# Reading an antibody interface on alpha-ribazole phosphatase

The surface this antibody covers on alpha-ribazole phosphatase, an enzyme from Enterobacterales, is built mostly from helices and loops. It mixes aromatic side chains with charged and polar ones. The binder is an Fv, made of a heavy-chain (HC) and a light-chain (LC) variable domain. All structures and outcomes here are computed rather than measured, with each effect drawn from a comparison of predicted interfaces.

Target sequence: MRLFLVRHGQTEANLSGVFCGTTDVHLTEIGVAQARQVADWLKDIDFTSAACSGLARAKQTADIVLQSHALTAVPDTTLNEMHFGDWEMRHHRDLQREDAENWAAWVADWQHARPTAGESFPEFSMRIERAAQALLTQNNVQGNHLWVAHQGALSLLLAKLLAMPAAAMWHFHFEQGTYSVLDIQDGCVTLRAFNQRTSWQLESRE

Starting design: VH: EVTLKESGPALVKPTQTLTLTCTFSGFVPNKYGIEDGWIRQPPGKALEWLANINLDNIKHYNPSLKNRLTISKDTSKNQVVLTMTNMDPVDTATYYCARANLGTFYVWGQGTMVTVSS VL: DIQMTQSPSSLSASVGDRVTITCLASEDIKGDVAWYQQKPGKAPKLLIYAADNLQSGVPSRFSGSGSGTDYTLTISSLQPEDFATYYCQQYRYDVYTFGGGTKVEIK

Predicted structure:
């Protein structure tokens, strides 16, 4: 299979620099324009299936990207961003003072920490692992597939698909208004393109 | 360890546009709260913040200079670019690029002198 | 805009003296204050962040304190290498403001 990964467009949470996990914010005008640009680059791709996270910003992005396709993305809550609990819609600088103990624990060892009243990183990692294993164990899956999700979910998914440690996720910055491409064949994953800003046919000559 | 270096020094005429480039060396993993920015200092005067840009291309500008400033980044060249229009002799200063974590500038370039001739 | 009023603008002190520099913010900035040291001809160096946190590699004679609108940098025992200009900076919002600076001269 060939998997196209897209991060949702800009939201107001991105503009204000706050944690945003399950808080259901919507795209800005710039976020809509970013999704339209990806739509233009992917307009000639025949998608066999599409999925998005259950969150509005991912659904909006997916609907825009697929606007010229006879296909609707299926929501999948395993692709949701990490739930940040009481940290939702709060800035890092506020958390240093207002939730100092749990913030310090997160900074010291994020792989074993939990945002207050949120999803722990191990819980988040477990559900992203399930999404990765679903891709790796599929039989006879053909064609092009679209997944629309979030920075944390996509970066961790990529690290897991490439058999890397979870800490490798911090090396993968998915840019808004771009797409990335994976080939998955017999459990072998190849990263074909990352943060592309052009029509896919530049990669198809191989 | 990250190091930063400004382009220049520069001599510009009044009304011209200044373009400064900051080039980064070294690698910092993608962390929440990292921003790159520009600060200037006229000779013998205080520091003045100009602009910041983060990894998601979110930009903030000094409100008194907003109409004259543009900040952008080129991740393929590890560069952050500041453009300042309609330069005036009062804009003569040392210009620094710097990297911020959570709003505090923990790494600075050596600075570059920009002179606006009358 | 949040203004940062820094005082004094200059001071002279002897080696071993306790030096206090203050910054007054125009509104509550909830401890979002950094302090910088700048030596002549050099870039600024971060000393203190979040009002009272010492940056790695900074001598323990430097300390920060304050809350609300009033913030203080203290040098407990002034050393010859502490001859510099000091700046406060607020970062409460995404518009940053520096204080006017305090020049510290050794007698």
């Amino acid at each position: 299979m060939r998997l196209f990964l897209v991060r949702h467009g800009q939201t107001e949470a991105n503009l204000s620099g706050v944690f945003c996990g399950t808080t259901d914010v919507h795209l800005t005008e710039i976020g809509v324009a970013q999704a339209r640009q990806v739509a233009d680059w992917l307009k000639d791709i025949d998608f066999t299936s599409a999925a998005c996270s259950g969150l509005a910003r991912a659904k909006q992005t997916a609907d825009i990207v697929l606007q010229s396709h006879a296909l609707t993305a299926v929501p999948d809550t395993t692709l949701n961003e990490m739930h940040f609990g009481d940290w939702e819609m709060r800035h890092h600088r506020d958390l240093q003072r207002e939730d100092a103990e749990n913030w310090a624990a997160w900074v010291a060892d994020w792989q074993h920490a939990r945002p207050t009243a949120g999803e722990s990183f191990p819980e988040f990692s477990m559900r992203i692992e399930r999404a990765a294993q679903a891709l790796l164990t599929q039989n006879n899956v053909q064609g092009n597939h679209l997944w629309v999700a979030h920075q944390g979910a996509l970066s961790l998914l990529l690290a897991k698909l490439l058999a890397m440690p979870a800490a490798a996720m911090w090396h993968f910055h998915f840019e808004q208004g771009t797409y990335s491409v994976l080939d998955i064949q017999d459990g072998c994953v190849t990263l074909r393109a990352f943060n592309q800003r052009t029509s896919w046919q530049l990669e198809s000559r191989e | 360890e990250v190091t930063l270096k400004e382009s220049g020094p520069a001599l510009v005429k009044p009304t011209q546009t200044l373009t400064l480039t900051c080039t980064f060396s070294g690698f910092v993993p993608n962390k929440y709260g990292i921003e790159d920015g520009w600060i200037r200092q006229p000779p013998g005067k205080a520091l003045e913040w100009l602009a910041n840009i983060n990894l998601d291309n979110i930009k903030h500008y000094n409100p008194s200079l907003k109409n004259r400033l543009t900040i952008s980044k080129d991740t393929s060249k590890n560069q952050v670019v500041l453009t300042m229009t309609n330069m005036d002799p009062v804009d003569t200063a040392t210009y620094y690029c710097a990297r911020a974590n959570l709003g505090t500038f923990y790494v600075w370039g050596q600075g570059t002198m920009v002179t606006v001739s009358s | 805009d949040i203004q940062m009023t820094q005082s004094p603008s200059s001071l002279s002190a002897s080696v071993g003296d306790r030096v206090t520099i203050t910054c007054l913010a125009s509104e509550d900035i909830k401890g979002d204050v950094a302090w910088y040291q700048q030596k002549p001809g050099k870039a600024p160096k971060l000393l203190i962040y979040a009002a009272d946190n010492l940056q790695s590699g900074v001598p323990s004679r430097f300390s920060g304190s304050g809350s609300g609108t009033d913030y203080t940098l203290t040098i407990s025992s002034l050393q010859p290498e502490d001859f510099a200009t000091y700046y406060c900076q607020q970062y409460r919002y995404d518009v940053y403001t520096f204080g006017g600076g305090t020049k510290v001269e050794i007698k």

Numbering runs sequentially along each chain and follows no antibody scheme. In the starting model, HC Phe27 lies against target His171, HC Tyr32 and HC Leu102 meet target His92, and HC Asp56 pairs with target Arg7. The light chain faces a charged stretch made of target Arg93, Asp94 and Arg97. Each trial modifies the current lead, the best design so far, and is compared with it.

## Trial 1: HC I58K/LC K30E

The HC I58K/LC K30E variant is predicted to be severely impaired in binding. In the lead, HC Ile58 in CDR-H2 rests against target Gln10, Asn14 and Leu15, while LC Lys30 in CDR-L1 has a backbone hydrogen bond with target Arg97.

One substitution puts a charge at a packing position and the other reverses a charge. The variant cannot be placed reliably on the target, so its contacts are unknown, and either change could be responsible. Neither is kept.

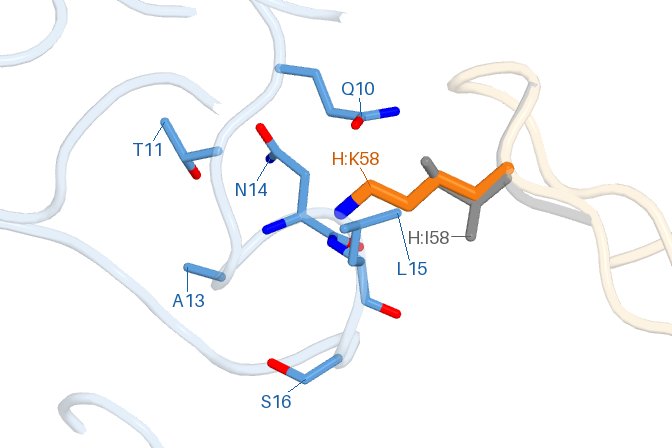
HC I58K overlaid on the lead's pose near target Gln10, Asn14 and Leu15, with the old side chain gray, the new one orange and target residues blue. Dashes in these pictures mark polar contacts in a single prediction; some don't hold up in repeat predictions, and the text doesn't count them.

## Trial 2: HC I58Y

The HC I58Y variant's predicted affinity sinks far below that of the current lead. Tyrosine replaces the compact isoleucine beside target Gln10, Asn14 and Leu15, and no dependable binding arrangement emerges. A plausible inference is that this spot has too little room for a long, rigid ring. Isoleucine stays.

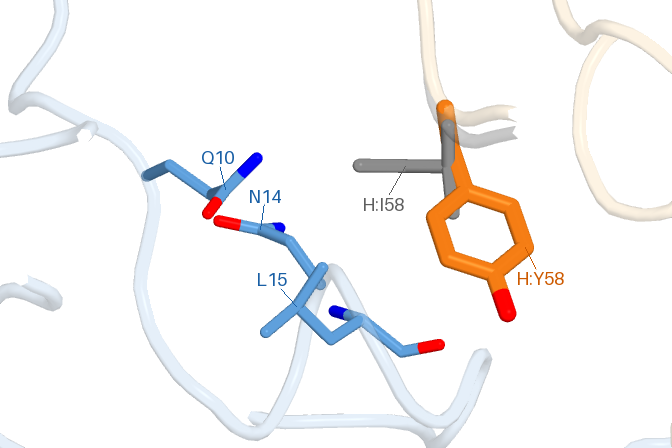
HC I58Y overlaid on the lead's pose, with target Gln10, Asn14 and Leu15.

## Trial 3: LC D32W/R92Y

If we introduce LC D32W/R92Y, we can expect much looser binding. In the lead, LC Asp32 forms a salt bridge with target Arg97. LC Arg92, in CDR-L3, forms one with target Asp94 and has a backbone hydrogen bond with target Arg93.

Both binder residues also sit near like charges, but aromatic replacements remove the attractions along with the repulsions and add bulk. With no trustworthy model of the complex, we cannot separate these effects. The pair is dropped.

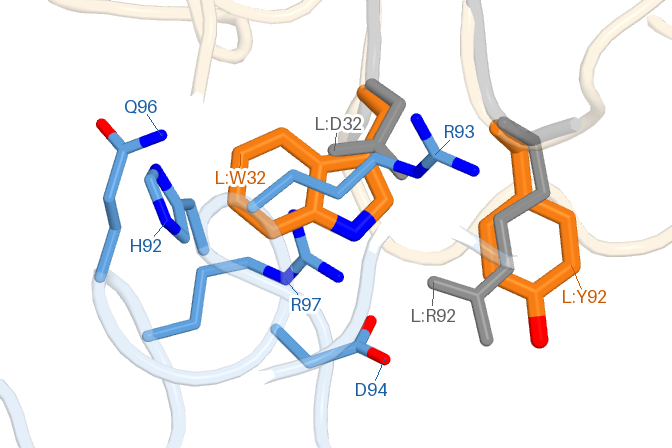
LC D32W/R92Y overlaid on the lead's pose, with target Arg93, Asp94 and Arg97.

## Trial 4: LC K30W

For LC K30W, the predicted change in binding is a large decrease. LC Lys30 meets target Arg97 through a backbone hydrogen bond, which tryptophan could in principle preserve. The variant's placement is uncertain, and the known contacts do not explain the loss. Lysine stays.

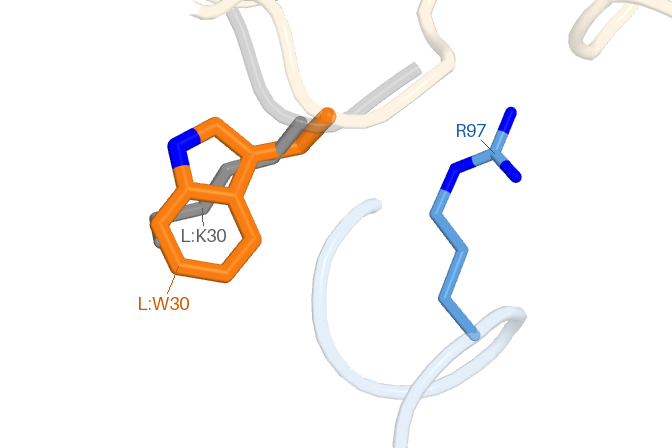
LC K30W beside target Arg97.

## Trial 5: HC D56S

Swapping in HC D56S is expected to leave the antibody a far weaker binder. HC Asp56, in CDR-H2, forms a salt bridge with target Arg7 and a hydrogen bond with target His173. Serine can make hydrogen bonds, but it is shorter and uncharged. Losing the charge pair is a likely cause, although the variant yields no reliable structure to check. The starting design remains the lead.

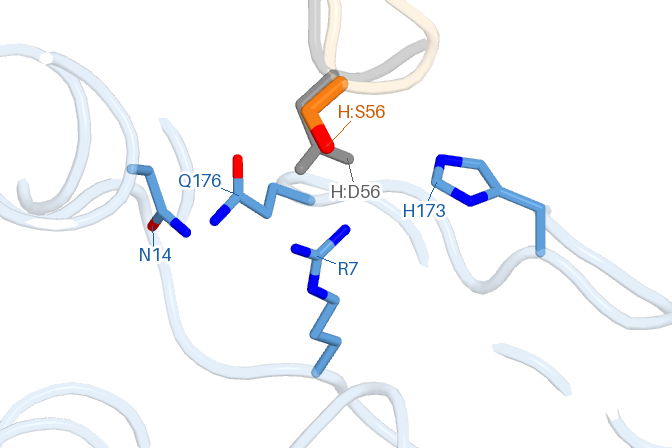
HC D56S overlaid on the lead's pose, with target Arg7, Asn14, His173 and Gln176.

## Trial 6: HC L102F

The binder bearing HC L102F outperforms the current lead in the predictions. HC Leu102, in CDR-H3, touches only target His92, whereas phenylalanine also reaches target Trp103 and Trp106. Its broad, flat ring probably fits this aromatic cluster better.

Elsewhere, HC Pro29 gains a backbone hydrogen bond with target Trp170, HC Asn30 meets target Trp110, and HC Tyr32 meets target Trp106. LC Asp32 also loses its close approach to the like-charged target Asp94. This variant becomes the lead.

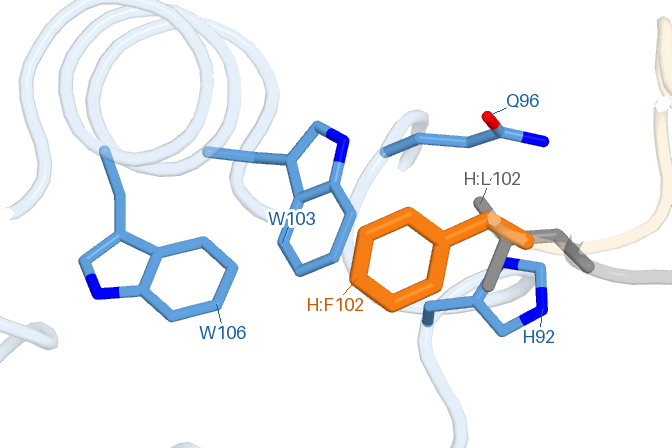
HC L102F among target His92, Gln96, Trp103 and Trp106.

## Trial 7: LC R92W

In modelled binding, the LC R92W variant is greatly impaired. LC Arg92 supplies the salt bridge to target Asp94 and a backbone hydrogen bond with target Arg93, while the tryptophan variant finds no convincing placement. This single change suggests that the charge pair is worth more than relief from the nearby positive target Arg97, though the ring's bulk may matter too. Arginine stays.

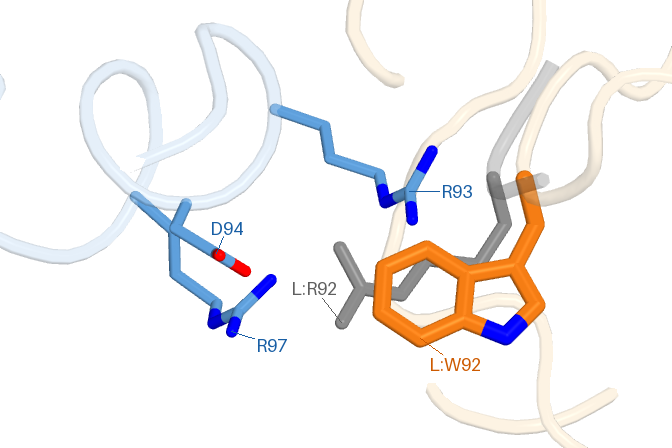
LC R92W with target Arg93, Asp94 and Arg97.

## Trial 8: HC K31R

The HC K31R variant's computed affinity stays about level with the current lead's. At this CDR-H1 position, lysine and arginine both lie against target Trp170 and hydrogen-bond to its backbone. Each offers a long stem ending in a donor group, which may make them interchangeable here. The lead keeps lysine.

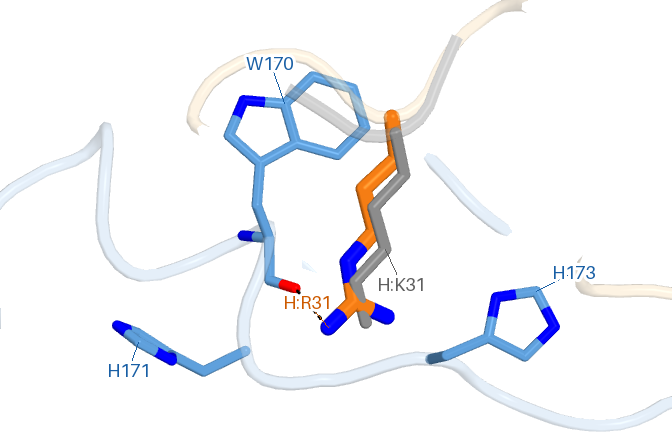
HC K31R with target Trp170, His171 and His173.

## Trial 9: HC K31V/D56T

With HC K31V/D56T introduced, the prediction is much looser binding. Valine lacks the reach and donor group that HC Lys31 brings to target Trp170, and threonine lacks the charge that HC Asp56 offers target Arg7. No credible complex is obtained. The result agrees with HC D56S, but the valine may contribute as well. Both are discarded.

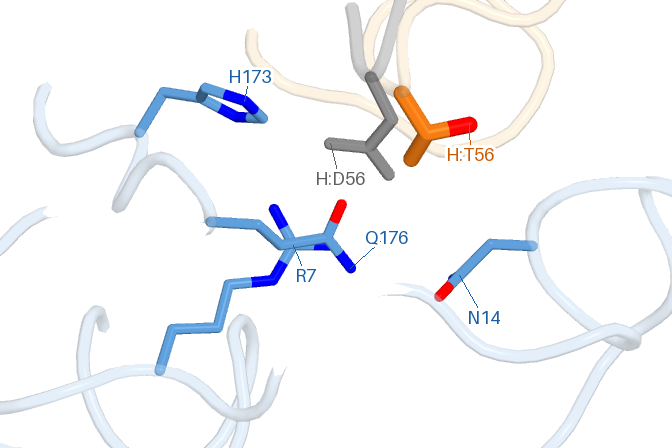
HC D56T overlaid on the lead's pose, with target Arg7, Asn14, His173 and Gln176.

## Trial 10: HC L55Q

The computed effect of HC L55Q is a decrease in binding. HC Leu55, in CDR-H2, sits against target His173 and has a backbone hydrogen bond with it. Glutamine preserves both interactions, so the contacts alone do not explain the decline. A nonpolar side chain may simply suit the histidine ring better. Leucine stays.

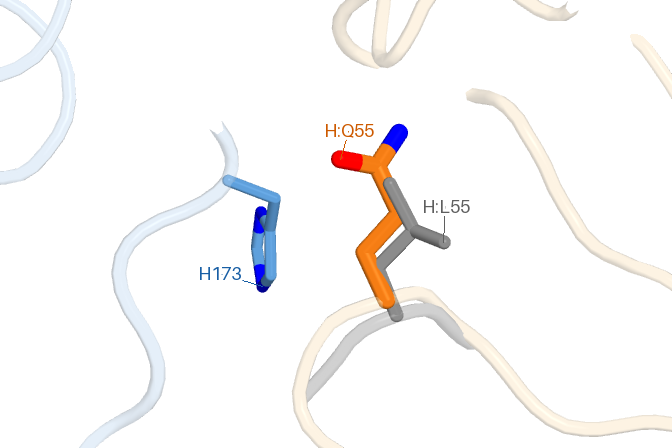
HC L55Q beside target His173.

## Trial 11: HC I58V

Swapping in HC I58V is predicted to give an about equally good binder. In the current lead, HC Ile58 contacts target Leu15, and valine does the same, although HC Phe102 loses touch with target Trp106. Set beside the tyrosine result, this suggests that the position tolerates trimming better than enlargement. The lead is unchanged.

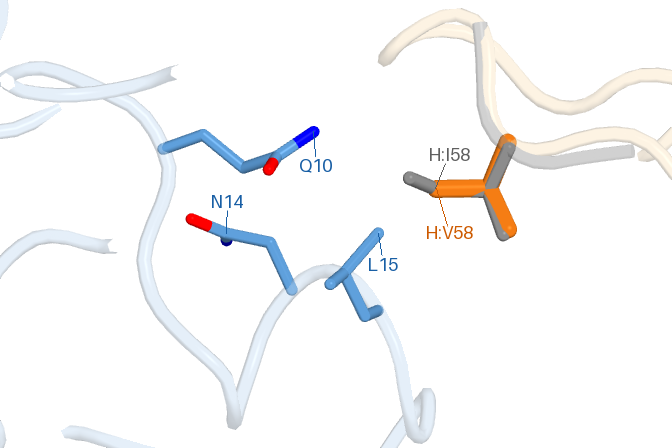
HC I58V with target Gln10, Asn14 and Leu15.

## Trial 12: HC F102S/LC K30W

The binder bearing HC F102S/LC K30W is predicted to underperform the current lead. HC Ser102 hydrogen-bonds to target His92 and lies against it and target Arg93, but gives up the phenylalanine's contacts with target Trp103 and Trp106. LC Trp30 retains the backbone hydrogen bond with target Arg97 while losing the lysine's packing there.

LC Tyr91 gains contact with target Arg93, and LC Asp32 again approaches target Asp94. Lost aromatic packing is a reasonable explanation, but LC K30W also fares poorly alone in trial 4, so the blame cannot be assigned. Neither is kept.

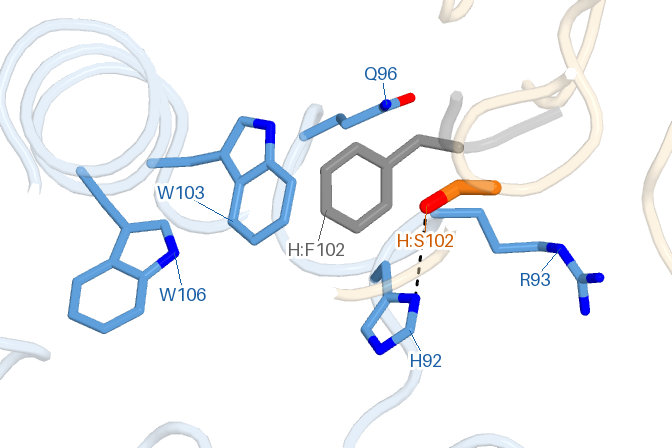
HC F102S with target His92, Arg93, Trp103 and Trp106.

## Trial 13: LC Y96W

Predicted binding of the LC Y96W variant is essentially unchanged. Neither tyrosine nor tryptophan at this CDR-L3 position touches the target consistently, which probably explains why the larger ring adds nothing. Tyrosine stays.

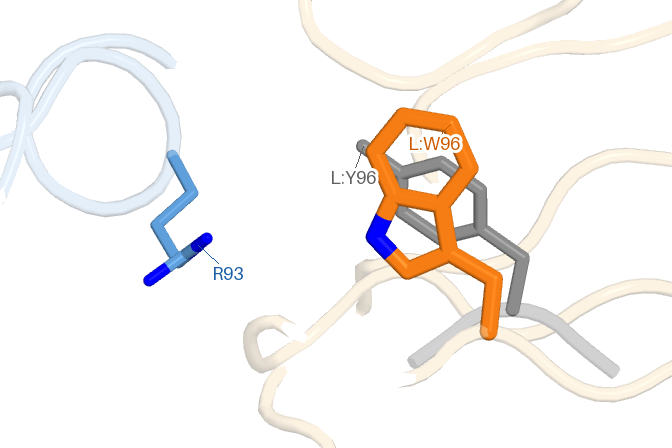
LC Y96W with target Arg93.

## Trial 14: HC N57H/LC Y93T

The HC N57H/LC Y93T variant's predicted affinity rises above the current lead's. HC Asn57, in CDR-H2, has no lasting partner on the target, whereas histidine forms a hydrogen bond with target Glu175. In CDR-L3, LC Tyr93 only grazes target Arg93, and threonine gains a backbone hydrogen bond with it.

Histidine may carry a donor closer to the carboxylate, and the smaller threonine may let its loop settle nearer the target. Either or both could account for the gain, and they are carried forward together.

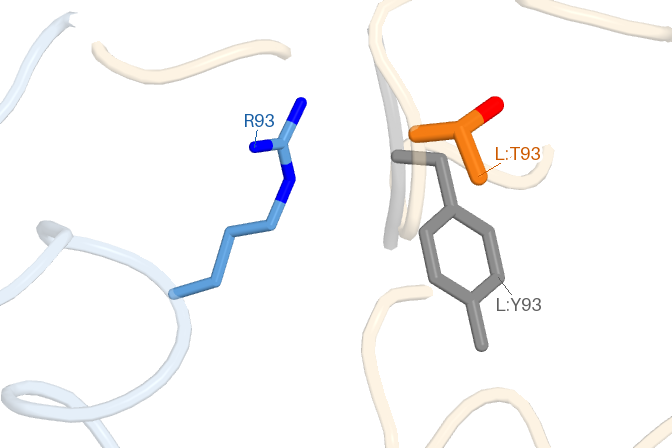
LC Y93T beside target Arg93.

## Trial 15: HC F27L/P29M

If we introduce HC F27L/P29M, modelled binding holds roughly steady. In CDR-H1, HC Phe27 rests on target Trp170 and His171, and leucine loses these contacts. HC Met29 takes up packing against the same residues, in place of the proline's backbone hydrogen bond with target Trp170.

HC Asn30 also leaves target Trp110, and HC Lys31 loses its hydrogen bond to the target Trp170 backbone. The flexible, nonpolar methionine may offset these losses. The lead stays as it is.

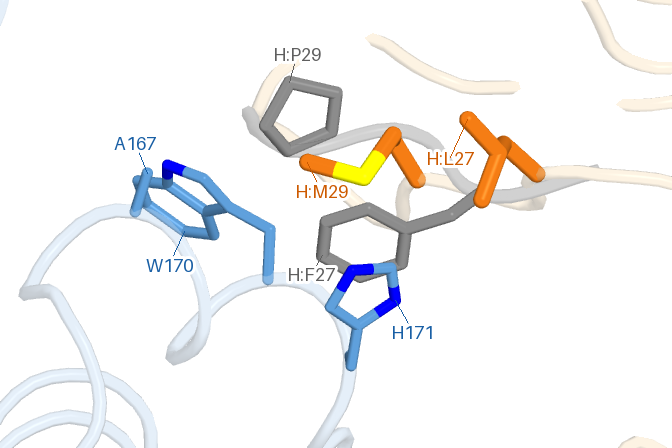
HC F27L/P29M with the earlier binder overlaid on the new pose, near target Ala167, Trp170 and His171.

## Trial 16: LC D32S

For LC D32S, the predicted change in binding is an increase. In the current lead, LC Asp32 lies against target Arg93 and no longer shows its original salt bridge with target Arg97. Serine scarcely reaches target Arg93, so the benefit seems to be indirect.

HC Phe102 gains a backbone hydrogen bond with target His92, LC Tyr91 meets that same histidine, and LC Ala50 meets target Gln96. Target Arg97 loses its packing with LC Lys30 but is also no longer close to the like-charged LC Arg92. A small, neutral residue may let its neighbours seat better. This variant becomes the lead.

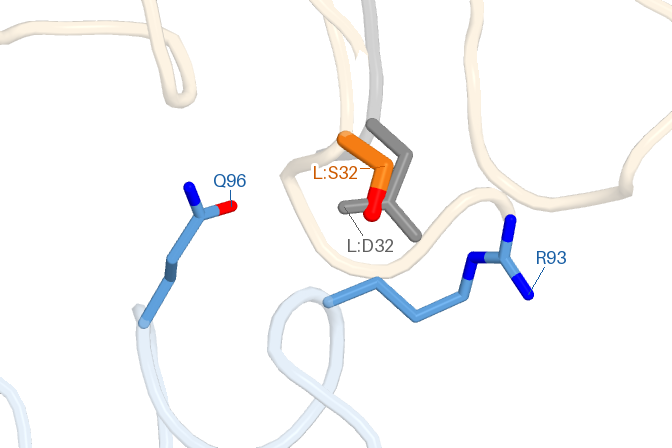
LC D32S with target Arg93 and Gln96.

## Trial 17: HC H57L/LC K30E

Swapping in HC H57L/LC K30E is expected to leave a weaker binder. Leucine cannot make the hydrogen bond from HC His57 to target Glu175 and finds no stable contact instead. LC Glu30 trades the lysine's backbone hydrogen bond for a salt bridge with target Arg97, but brings negative charge close to target Asp94. The lost bonds, the repulsion or both may outweigh the new charge pair. Neither substitution is kept.

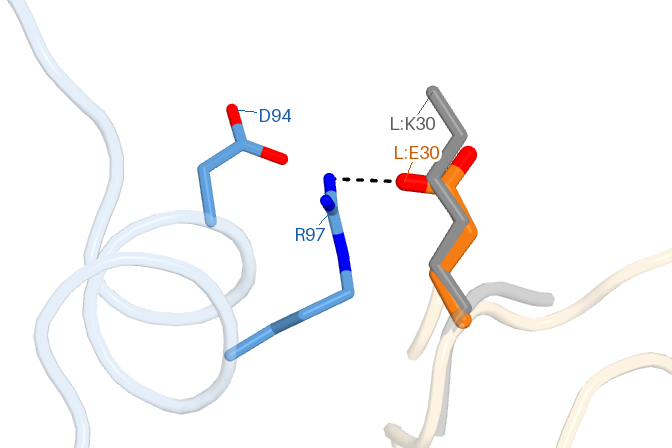
LC K30E with target Asp94 and Arg97.

## The final design and what the target wants

The best design overall is the lead from trial 16, which carries HC N57H/L102F and LC D32S/Y93T. Its predicted binding is far better than that of the starting design, and its interface is modelled with confidence.

Final design: VH: EVTLKESGPALVKPTQTLTLTCTFSGFVPNKYGIEDGWIRQPPGKALEWLANINLDHIKHYNPSLKNRLTISKDTSKNQVVLTMTNMDPVDTATYYCARANFGTFYVWGQGTMVTVSS VL: DIQMTQSPSSLSASVGDRVTITCLASEDIKGSVAWYQQKPGKAPKLLIYAADNLQSGVPSRFSGSGSGTDYTLTISSLQPEDFATYYCQQYRTDVYTFGGGTKVEIK

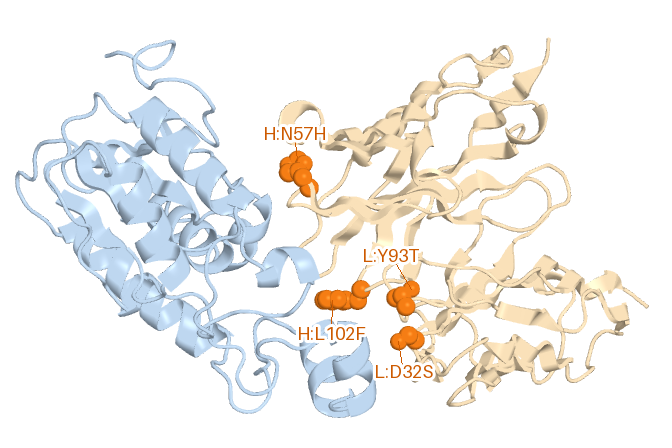
The whole final complex, with the target pale blue, the binder pale orange and the side chains that differ from the start as orange spheres.

The predictions favor an aromatic ring at HC 102, where phenylalanine ends up against target Phe19, His92, Trp103 and Trp106. CDR-H1 covers target Trp170 with some latitude, accepting lysine or arginine at HC 31. In CDR-H2, the preferred pattern is nonpolar leucine at HC 55 against target His173, aspartate at HC 56 for target Arg7, and a compact branched residue at HC 58.

On the light chain, the predictions favor small, neutral serine at LC 32 and arginine at LC 92 opposite target Asp94. The untested LC Asp94 pairs with target Arg93. Histidine at HC 57 and threonine at LC 93 are favored together, with hydrogen bonds to target Glu175 and Arg93 respectively.

The models argue against removing the charge at HC 56 or LC 92, and against bulky rings at HC 58 or LC 30. Because positive and negative charges alternate along target Arg93, Asp94 and Arg97, any binder charge placed there needs to suit its neighbours as well as its partner.